# Substitutions in a nanobody against a YpoC-like protein

Our target was a YpoC-like domain-containing protein from Sporosarcina.

Target sequence: MNRFSKDLLKPYFEPWDNVKEAIEQMYEENNPGKIEQMEQSIQQYIQLLEYGGTEINDLTGKNEYILLPLNGSERLEFIKKQIHSRYAFVQLSALFDETRKKAARLSVTH

Starting nanobody, numbered sequentially along the chain: EVQLVESGGGVVQPGGSLRLSCVASRIIKRLLVAAWYRQTPGNQRDWLATINILGVKSYADSVKGRFTVSRDNAKNTVYLQMNSLRPEDTALYYCRDMKTGYWGQGTLVTVSS

Backbone model:
């Protein structure tokens, strides 16, 4: 079972999957509780990236998270800076979904 | 069908304490994110506290330091410990499942001499 298998990644996705609908509801209602839930979810996303590991990008020479999607660093900074905006939730949701798809592709090609 | 049952309300003197409970019924297998609200006549329901399944908590400024939210996952139950109660804490208190948006029926807290 490779490190990108669905079973090994479940503990890294499950916390988000458990809370995302509640967070969406909180943004729709402008509930202040959304902030702590989003901050914890951002930390869970970073833990997922850390589990996925890093590799050197041959084009840039930089060490980059394997599971981080296209423009992921800039998108993550937007989420942190604009956490009061519902669009931060939309972007974090997109990052989780894109990382899930990237991991699925890597699990087959490993 | 979602059902939430609040309990523990009652009459208490100023400075006293109460512990509210919210039990999720058999339709809700796990109460993933729960919140406490309260309502006085003529007003909207005010958010008080939120707790998720992992124990991540948040509080409204009006109750921070006096109220504590907690949970017992084995009992699918969320609690609100209310200390240093004041007459202005008199309200109908609601538990809410934040995933489904469903409300309990409420439990009355009266703080008076």
């Amino acid at each position: 079972m490779n490190r990108f298998s669905k079973d090994l990644l479940k503990p890294y996705f499950e916390p988000w999957d458990n809370v995302k609908e509640a967070i969406e509801q909180m943004y729709e209602e402008n509930n202040p509780g959304k902030i702590e839930q989003m901050e914890q979810s951002i930390q869970q996303y970073i833990q997922l990236l850390e589990y996925g590991g890093t590799e050197i990008n041959d084009l840039t020479g930089k060490n980059e998270y394997i599971l981080l999607p296209l423009n992921g660093s800039e998108r993550l900074e937007f989420i942190k800076k604009q956490i009061h905006s519902r669009y931060a939730f939309v972007q974090l949701s997109a990052l989780f979904d894109e990382t899930r798809k990237k991991a699925a592709r890597l699990s087959v090609t490993h | 069908e979602v059902q939430l049952v609040e309990s523990g309300g009652g009459v208490v003197q100023p400075g006293g304490s109460l512990r509210l409970s919210c039990v999720a019924s058999r339709i809700i297998k796990r109460l993933l994110v729960a919140a406490w609200y309260r309502q006085t006549p003529g007003n909207q329901r005010d958010w008080l506290a939120t707790i998720n399944i992992l124990g991540v908590k948040s509080y409204a400024d009006s109750v921070k330091g006096r109220f504590t939210v907690s949970r017992d996952n084995a009992k699918n139950t969320v609690y609100l410990q209310m200390n240093s109660l004041r007459p202005e804490d008199t309200a109908l208190y609601y538990c809410r499942d934040m995933k489904t948006g469903y409300w309990g029926q409420g439990t009355l807290v009266t703080v008076s001499s």

Every structure and effect you will see came from comparing computer predictions, with nothing measured.

## S to G at position 58, M to Q at 98, G to M at 101

We began in CDR2, where binder S58 rested against target E36. In CDR3, M98 lay on target A22 and M26, and G101 grazed Q25. Predicted binding improved, and all three substitutions entered the running best.

G58 hardly reached target E36, M101 settled against Q25, and Q98 kept methionine's contacts while adding a hydrogen bond to E29. That bond may have helped, but we could not apportion the credit.

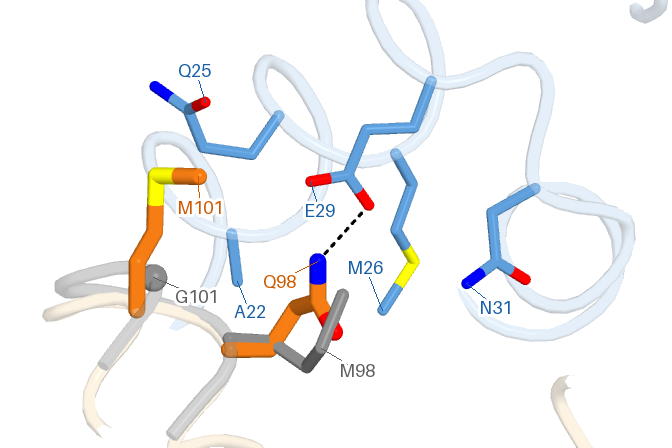
M to Q at 98 and G to M at 101 near target A22, Q25, M26 and E29, with old side chains gray, new ones orange and target residues blue. Dashes in these pictures mark polar contacts in a single prediction; the text goes by what most predictions agree on, which may be fewer bonds.

## V to L at position 33, N to S at 52, M to G at 101

Binder V33, in CDR1, sat on target V19 and A22. N52, in CDR2, touched V19 and hydrogen-bonded to Q37, while M101 covered Q25. This mutant was dropped, with much weaker predicted binding.

Leucine traded target V19 for Q37, serine only brushed Q37, and glycine made no lasting contact. Uncovering V19 and losing the hydrogen bond plausibly hurt.

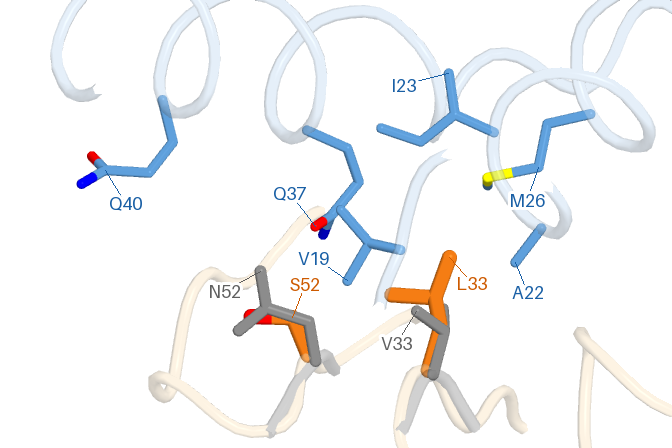
V to L at 33 and N to S at 52 near target V19, A22 and Q37.

## N to D at position 52, G to S at 58, Q to L at 98

Binder N52 and Q98 hydrogen-bonded to target Q37 and E29, respectively, and G58 skimmed E36. The prediction placed this mutant far below the running best.

No reliable pose emerged. Both hydrogen-bonding amides were gone, which offered one possible explanation.

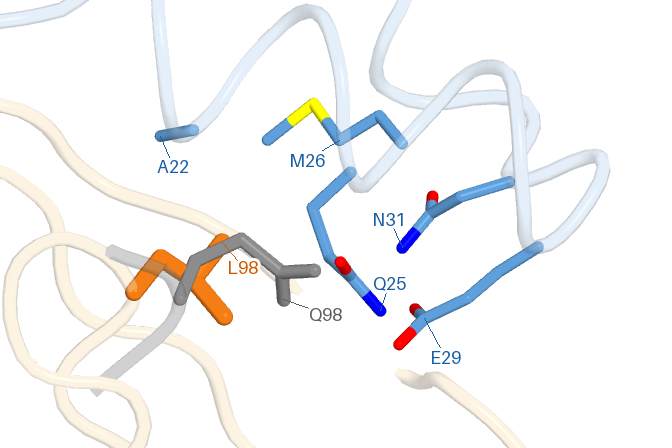
Q to L at 98 near target A22, M26 and E29.

## T to N at position 50

Here just one CDR2 residue changed, a threonine that leaned on target M26. The model said the interface strengthened, and this became the running best.

Binder N50 hydrogen-bonded to target Q37 and the backbone of G33. Asparagine's amide reaches farther than threonine's hydroxyl and can both donate and accept, which probably suited these polar partners.

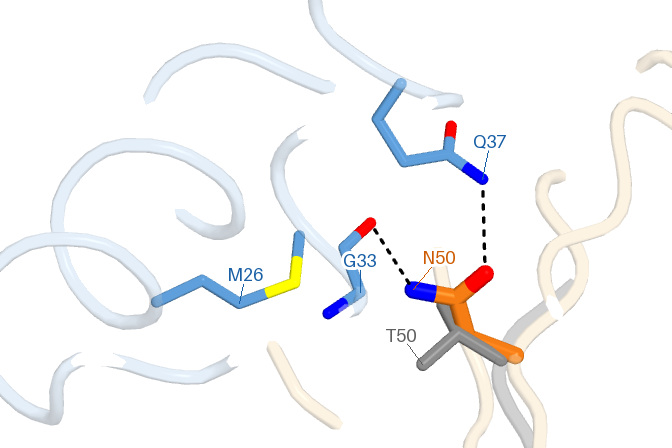
T to N at 50 near target M26, G33 and Q37.

## L to I at position 32, V to D at 33, V to I at 56

In CDR1, L32 touched target N18, and V33 covered V19 and A22. In CDR2, V56 met target Q40 and bonded through its backbone to Q37. Together, the substitutions sharply decreased predicted affinity.

The pose was uncertain. Aspartate's charge against a nonpolar patch was a likely suspect, though never tested alone.

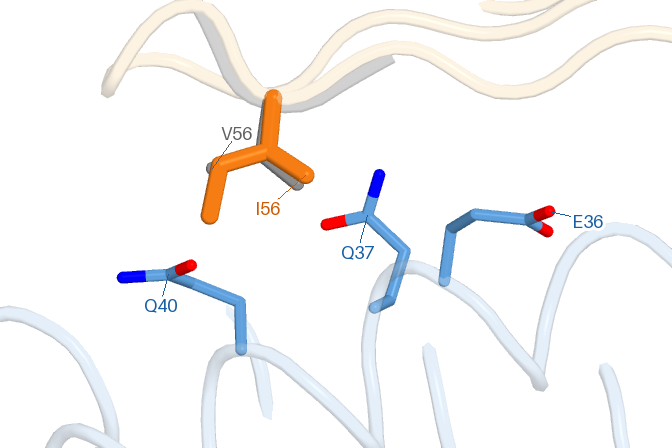
V to I at 56, overlaid on the earlier pose, near target E36, Q37 and Q40.

## L to Y at position 32, G to Y at 58, K to F at 99

Binder L32 lay against target N18, and G58 grazed E36. In CDR3, K99 formed a salt bridge with target E21 and a backbone hydrogen bond to Q25. The calculation marked this mutant as strongly affinity-lowering.

We had no trustworthy pose. Phenylalanine cannot form that salt bridge, and three new rings may have crowded the interface.

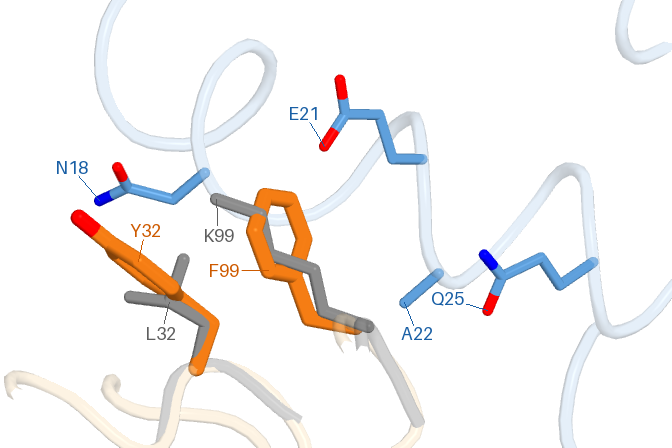
K to F at 99 and L to Y at 32, overlaid on the earlier pose, near target N18, E21 and Q25.

## L to E at position 54, K to R at 99, M to G at 101

Binder L54, in CDR2, rested on target P15, K99 paired with E21, and M101 touched Q25. Modelled binding improved, and the running best took all three substitutions.

E54 still met target P15, and binder I53 now reached N18. R99 kept lysine's bonds and also pressed against E21, perhaps helped by its broad, flat charged group. G101 let go of Q25, so methionine there appeared dispensable.

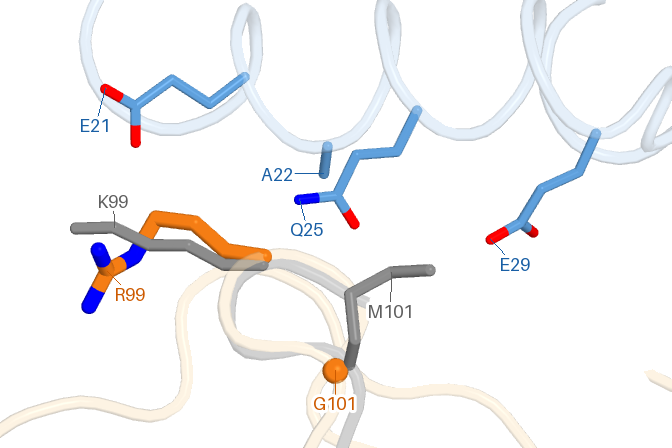
K to R at 99 and M to G at 101 near target E21 and Q25.

## V to T at position 33, K to D at 57, R to Y at 96

Binder V33 covered target V19 and A22. K57, in CDR2, brushed E36 and Q37, and R96, in CDR3, formed a salt bridge with E29. This mutant was set aside, predicted to bind far worse.

Its placement was unresolved. Removing two positive charges and adding a negative one probably suited this glutamate-rich surface poorly.

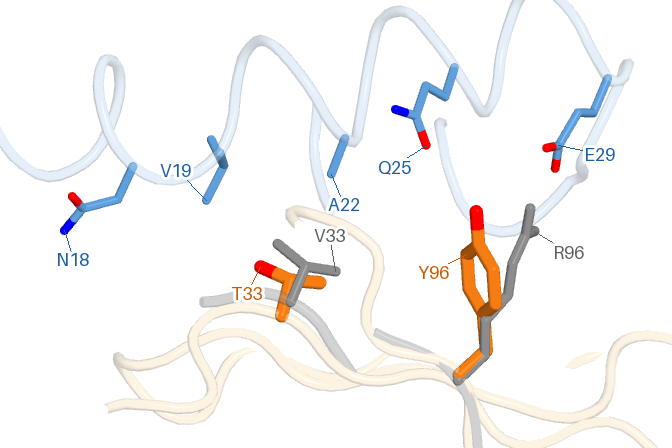
R to Y at 96 and V to T at 33, overlaid on the earlier pose, near target V19, A22 and E29.

## N to K at position 50, V to T at 56, Q to K at 98

Binder N50 bonded to target G33 and Q37, V56 met Q37 and Q40, and Q98 lay on A22 and M26. Computed binding fell far below the running best.

There was no dependable pose to inspect. Even near glutamates, lysines may have been poor replacements for well-fitted neutral amides.

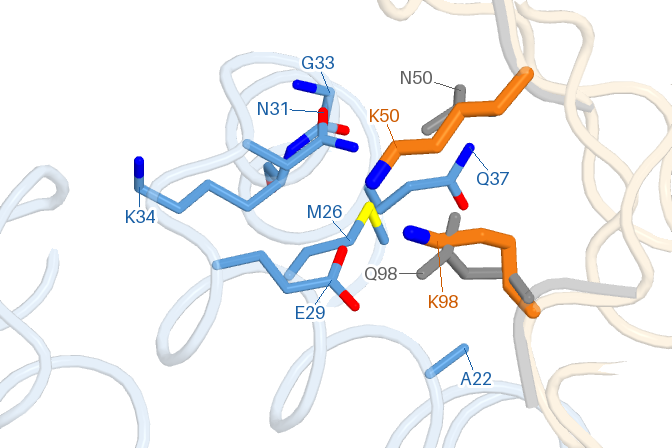
N to K at 50 and Q to K at 98, overlaid on the earlier pose, near target A22, M26, G33 and Q37.

## G to S at position 58

This substitution restored the starting serine where glycine scarcely touched target E36. The model said the interface weakened greatly.

Serine did contact E36, but binder N50 lost its hold on target G33 and Q37. Glycine's value, we could infer, lay in leaving room for that neighbor.

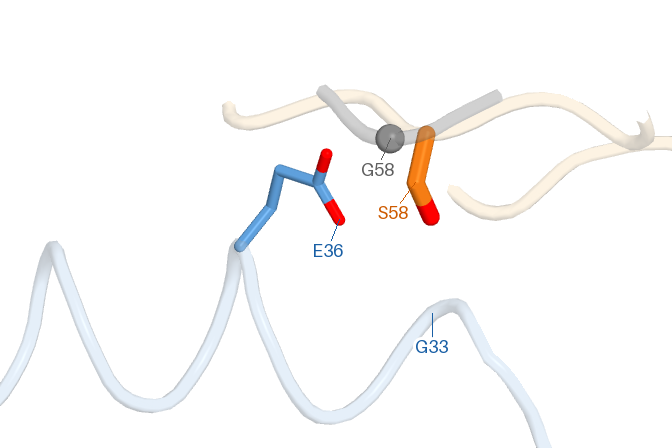
G to S at 58 near target G33 and E36.

## K to P at position 29, L to Y at 32, N to T at 50

In CDR1, K29 had no persistent partner and L32 touched target N18. N50 held target G33 and Q37. The changes cut predicted affinity steeply.

P29 stayed clear and Y32 kept N18, but T50 returned to target M26 without asparagine's hydrogen bonds. Binder positions 52, 53 and 54 also lost contacts, suggesting a wider loosening of CDR2.

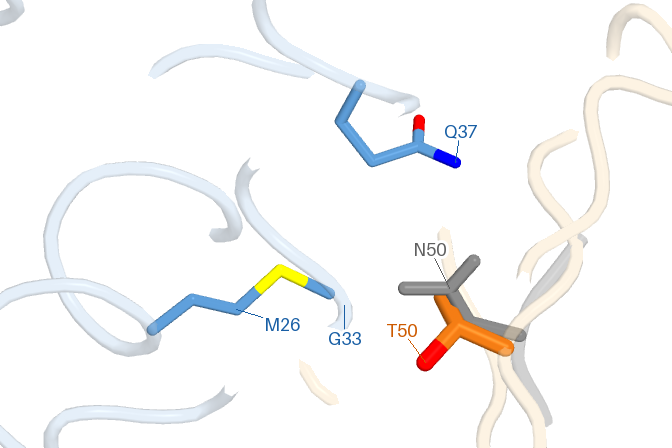
N to T at 50 near target M26, G33 and Q37.

## N to H at position 50, N to Q at 52, V to Y at 56

All three original CDR2 residues hydrogen-bonded to target Q37, V56 through its backbone. The mutant was computed to be markedly affinity-lowering.

H50 kept a bond to Q37 but exchanged G33 for M26, while Q52 and Y56 turned to target P15. Binder E54 and Y59 gained hydrogen bonds, but these apparently could not replace the arrangement around Q37.

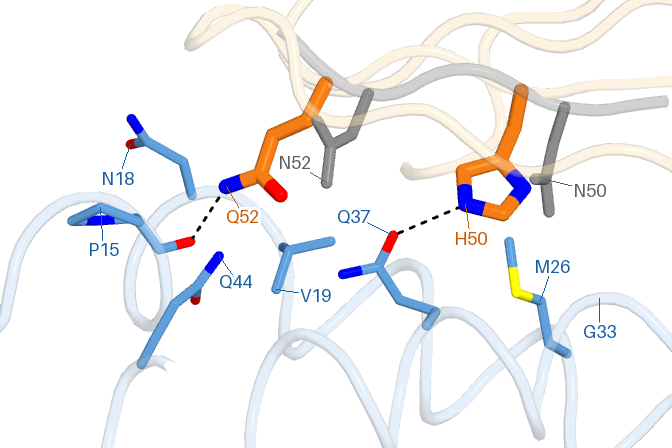
N to H at 50 and N to Q at 52 near target P15, V19, M26 and Q37.

## Q to L at position 98

Binder Q98 spanned target A22 and M26. With leucine there, predicted binding deteriorated badly.

L98 retained only M26. Meanwhile, binder N50 lost target Q37, and R99 lost its salt bridge to E21. The shorter, branched side chain may have shifted how the nanobody sat.

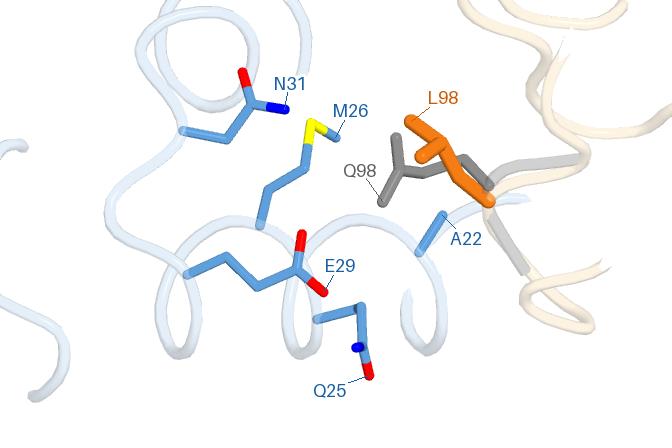
Q to L at 98 near target A22 and M26.

## G to I at position 58

Again we had the glycine that skimmed target E36. Its isoleucine mutant was discarded, with far poorer modelled binding.

I58 touched target G33, E36 and Q37, and binder E54 gained a bond to N18. Yet N50 lost its partners, just as with serine, so the added bulk likely displaced more valuable interactions.

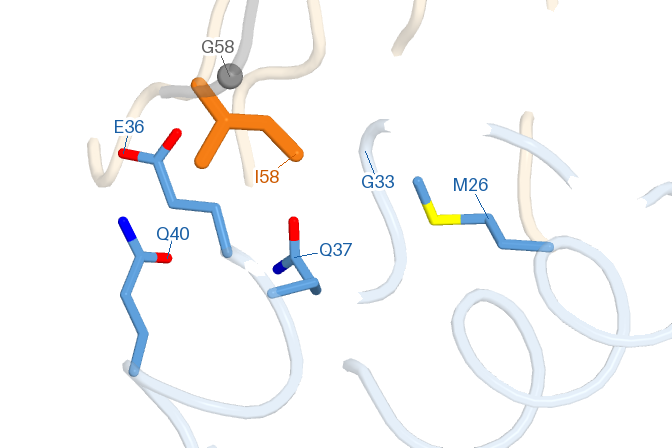
G to I at 58 near target G33, E36 and Q37.

## R to I at position 30, V to I at 33, E to A at 54

In CDR1, R30 grazed target E14 and N18, and V33 covered V19 and A22. E54 rested on P15. The prediction put this mutant far beneath the running best.

I33 added contact with target Q37, but I30 and A54 had no stable partners, and R99 lost E21. That broken salt bridge may have mattered, though the contacts did not reveal which substitution broke it.

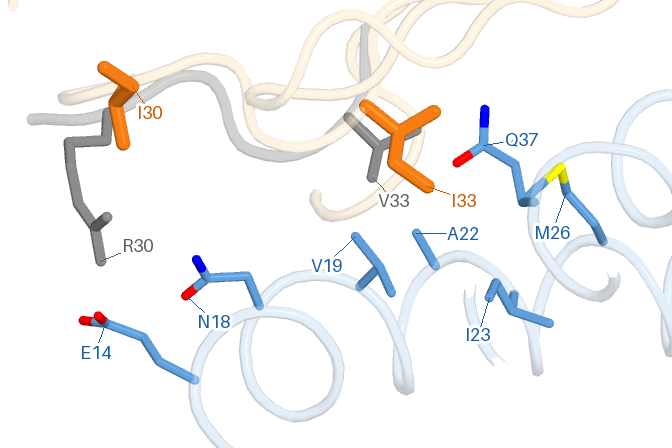
V to I at 33 and R to I at 30 near target E14, N18, V19, A22 and Q37.

## L to Y at position 32, N to T at 50, R to K at 99

Binder L32 touched target N18, N50 bonded to G33 and Q37, and R99 engaged E21 and Q25. The model reported a much weaker interface.

Y32 kept N18, T50 moved to M26, and K99 retained only its backbone bond to Q25. Losing both the asparagine's bonds and the salt bridge probably contributed.

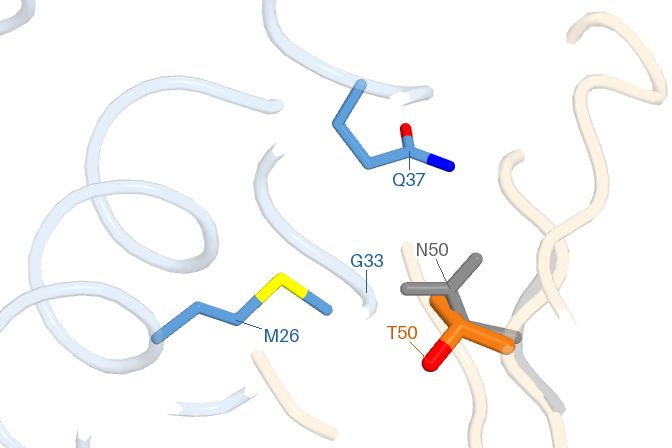
N to T at 50 near target M26, G33 and Q37.

## What this target wants from a binder

The overall best was the seventh mutant, carrying N50, E54, G58, Q98 and R99. It had a confidently modelled interface and far better predicted binding than the start.

Its sequence: EVQLVESGGGVVQPGGSLRLSCVASRIIKRLLVAAWYRQTPGNQRDWLANINIEGVKGYADSVKGRFTVSRDNAKNTVYLQMNSLRPEDTALYYCRDQRTGYWGQGTLVTVSS

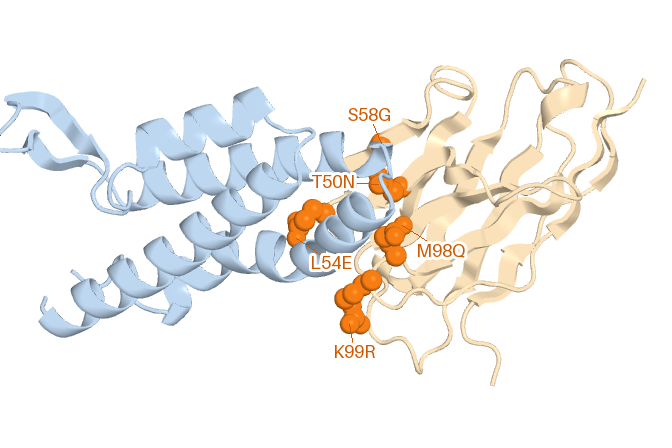
The final complex, with the target pale blue, the binder pale orange and side chains differing from the start as orange spheres.

The predictions favored asparagines at binder positions 50 and 52 to hydrogen-bond with target Q37, and glycine at 58 to leave room. They favored glutamine at 98 over target A22 and M26, and arginines at 96 and 99 facing E29 and E21. Compact, nonpolar V33 covered target V19 and A22, while L32, I53, E54 and V56 supplied contacts along N18, P15 and Q40. Framework Y37 and W47, never varied, held the target around N31.

The clearest things to avoid were added bulk at binder position 58 and leucine at 98. Replacing N50, altering V33 or removing positive charges also accompanied large predicted losses, though only in combinations. Extra contacts did not pay when they cost the hydrogen bonds around target Q37.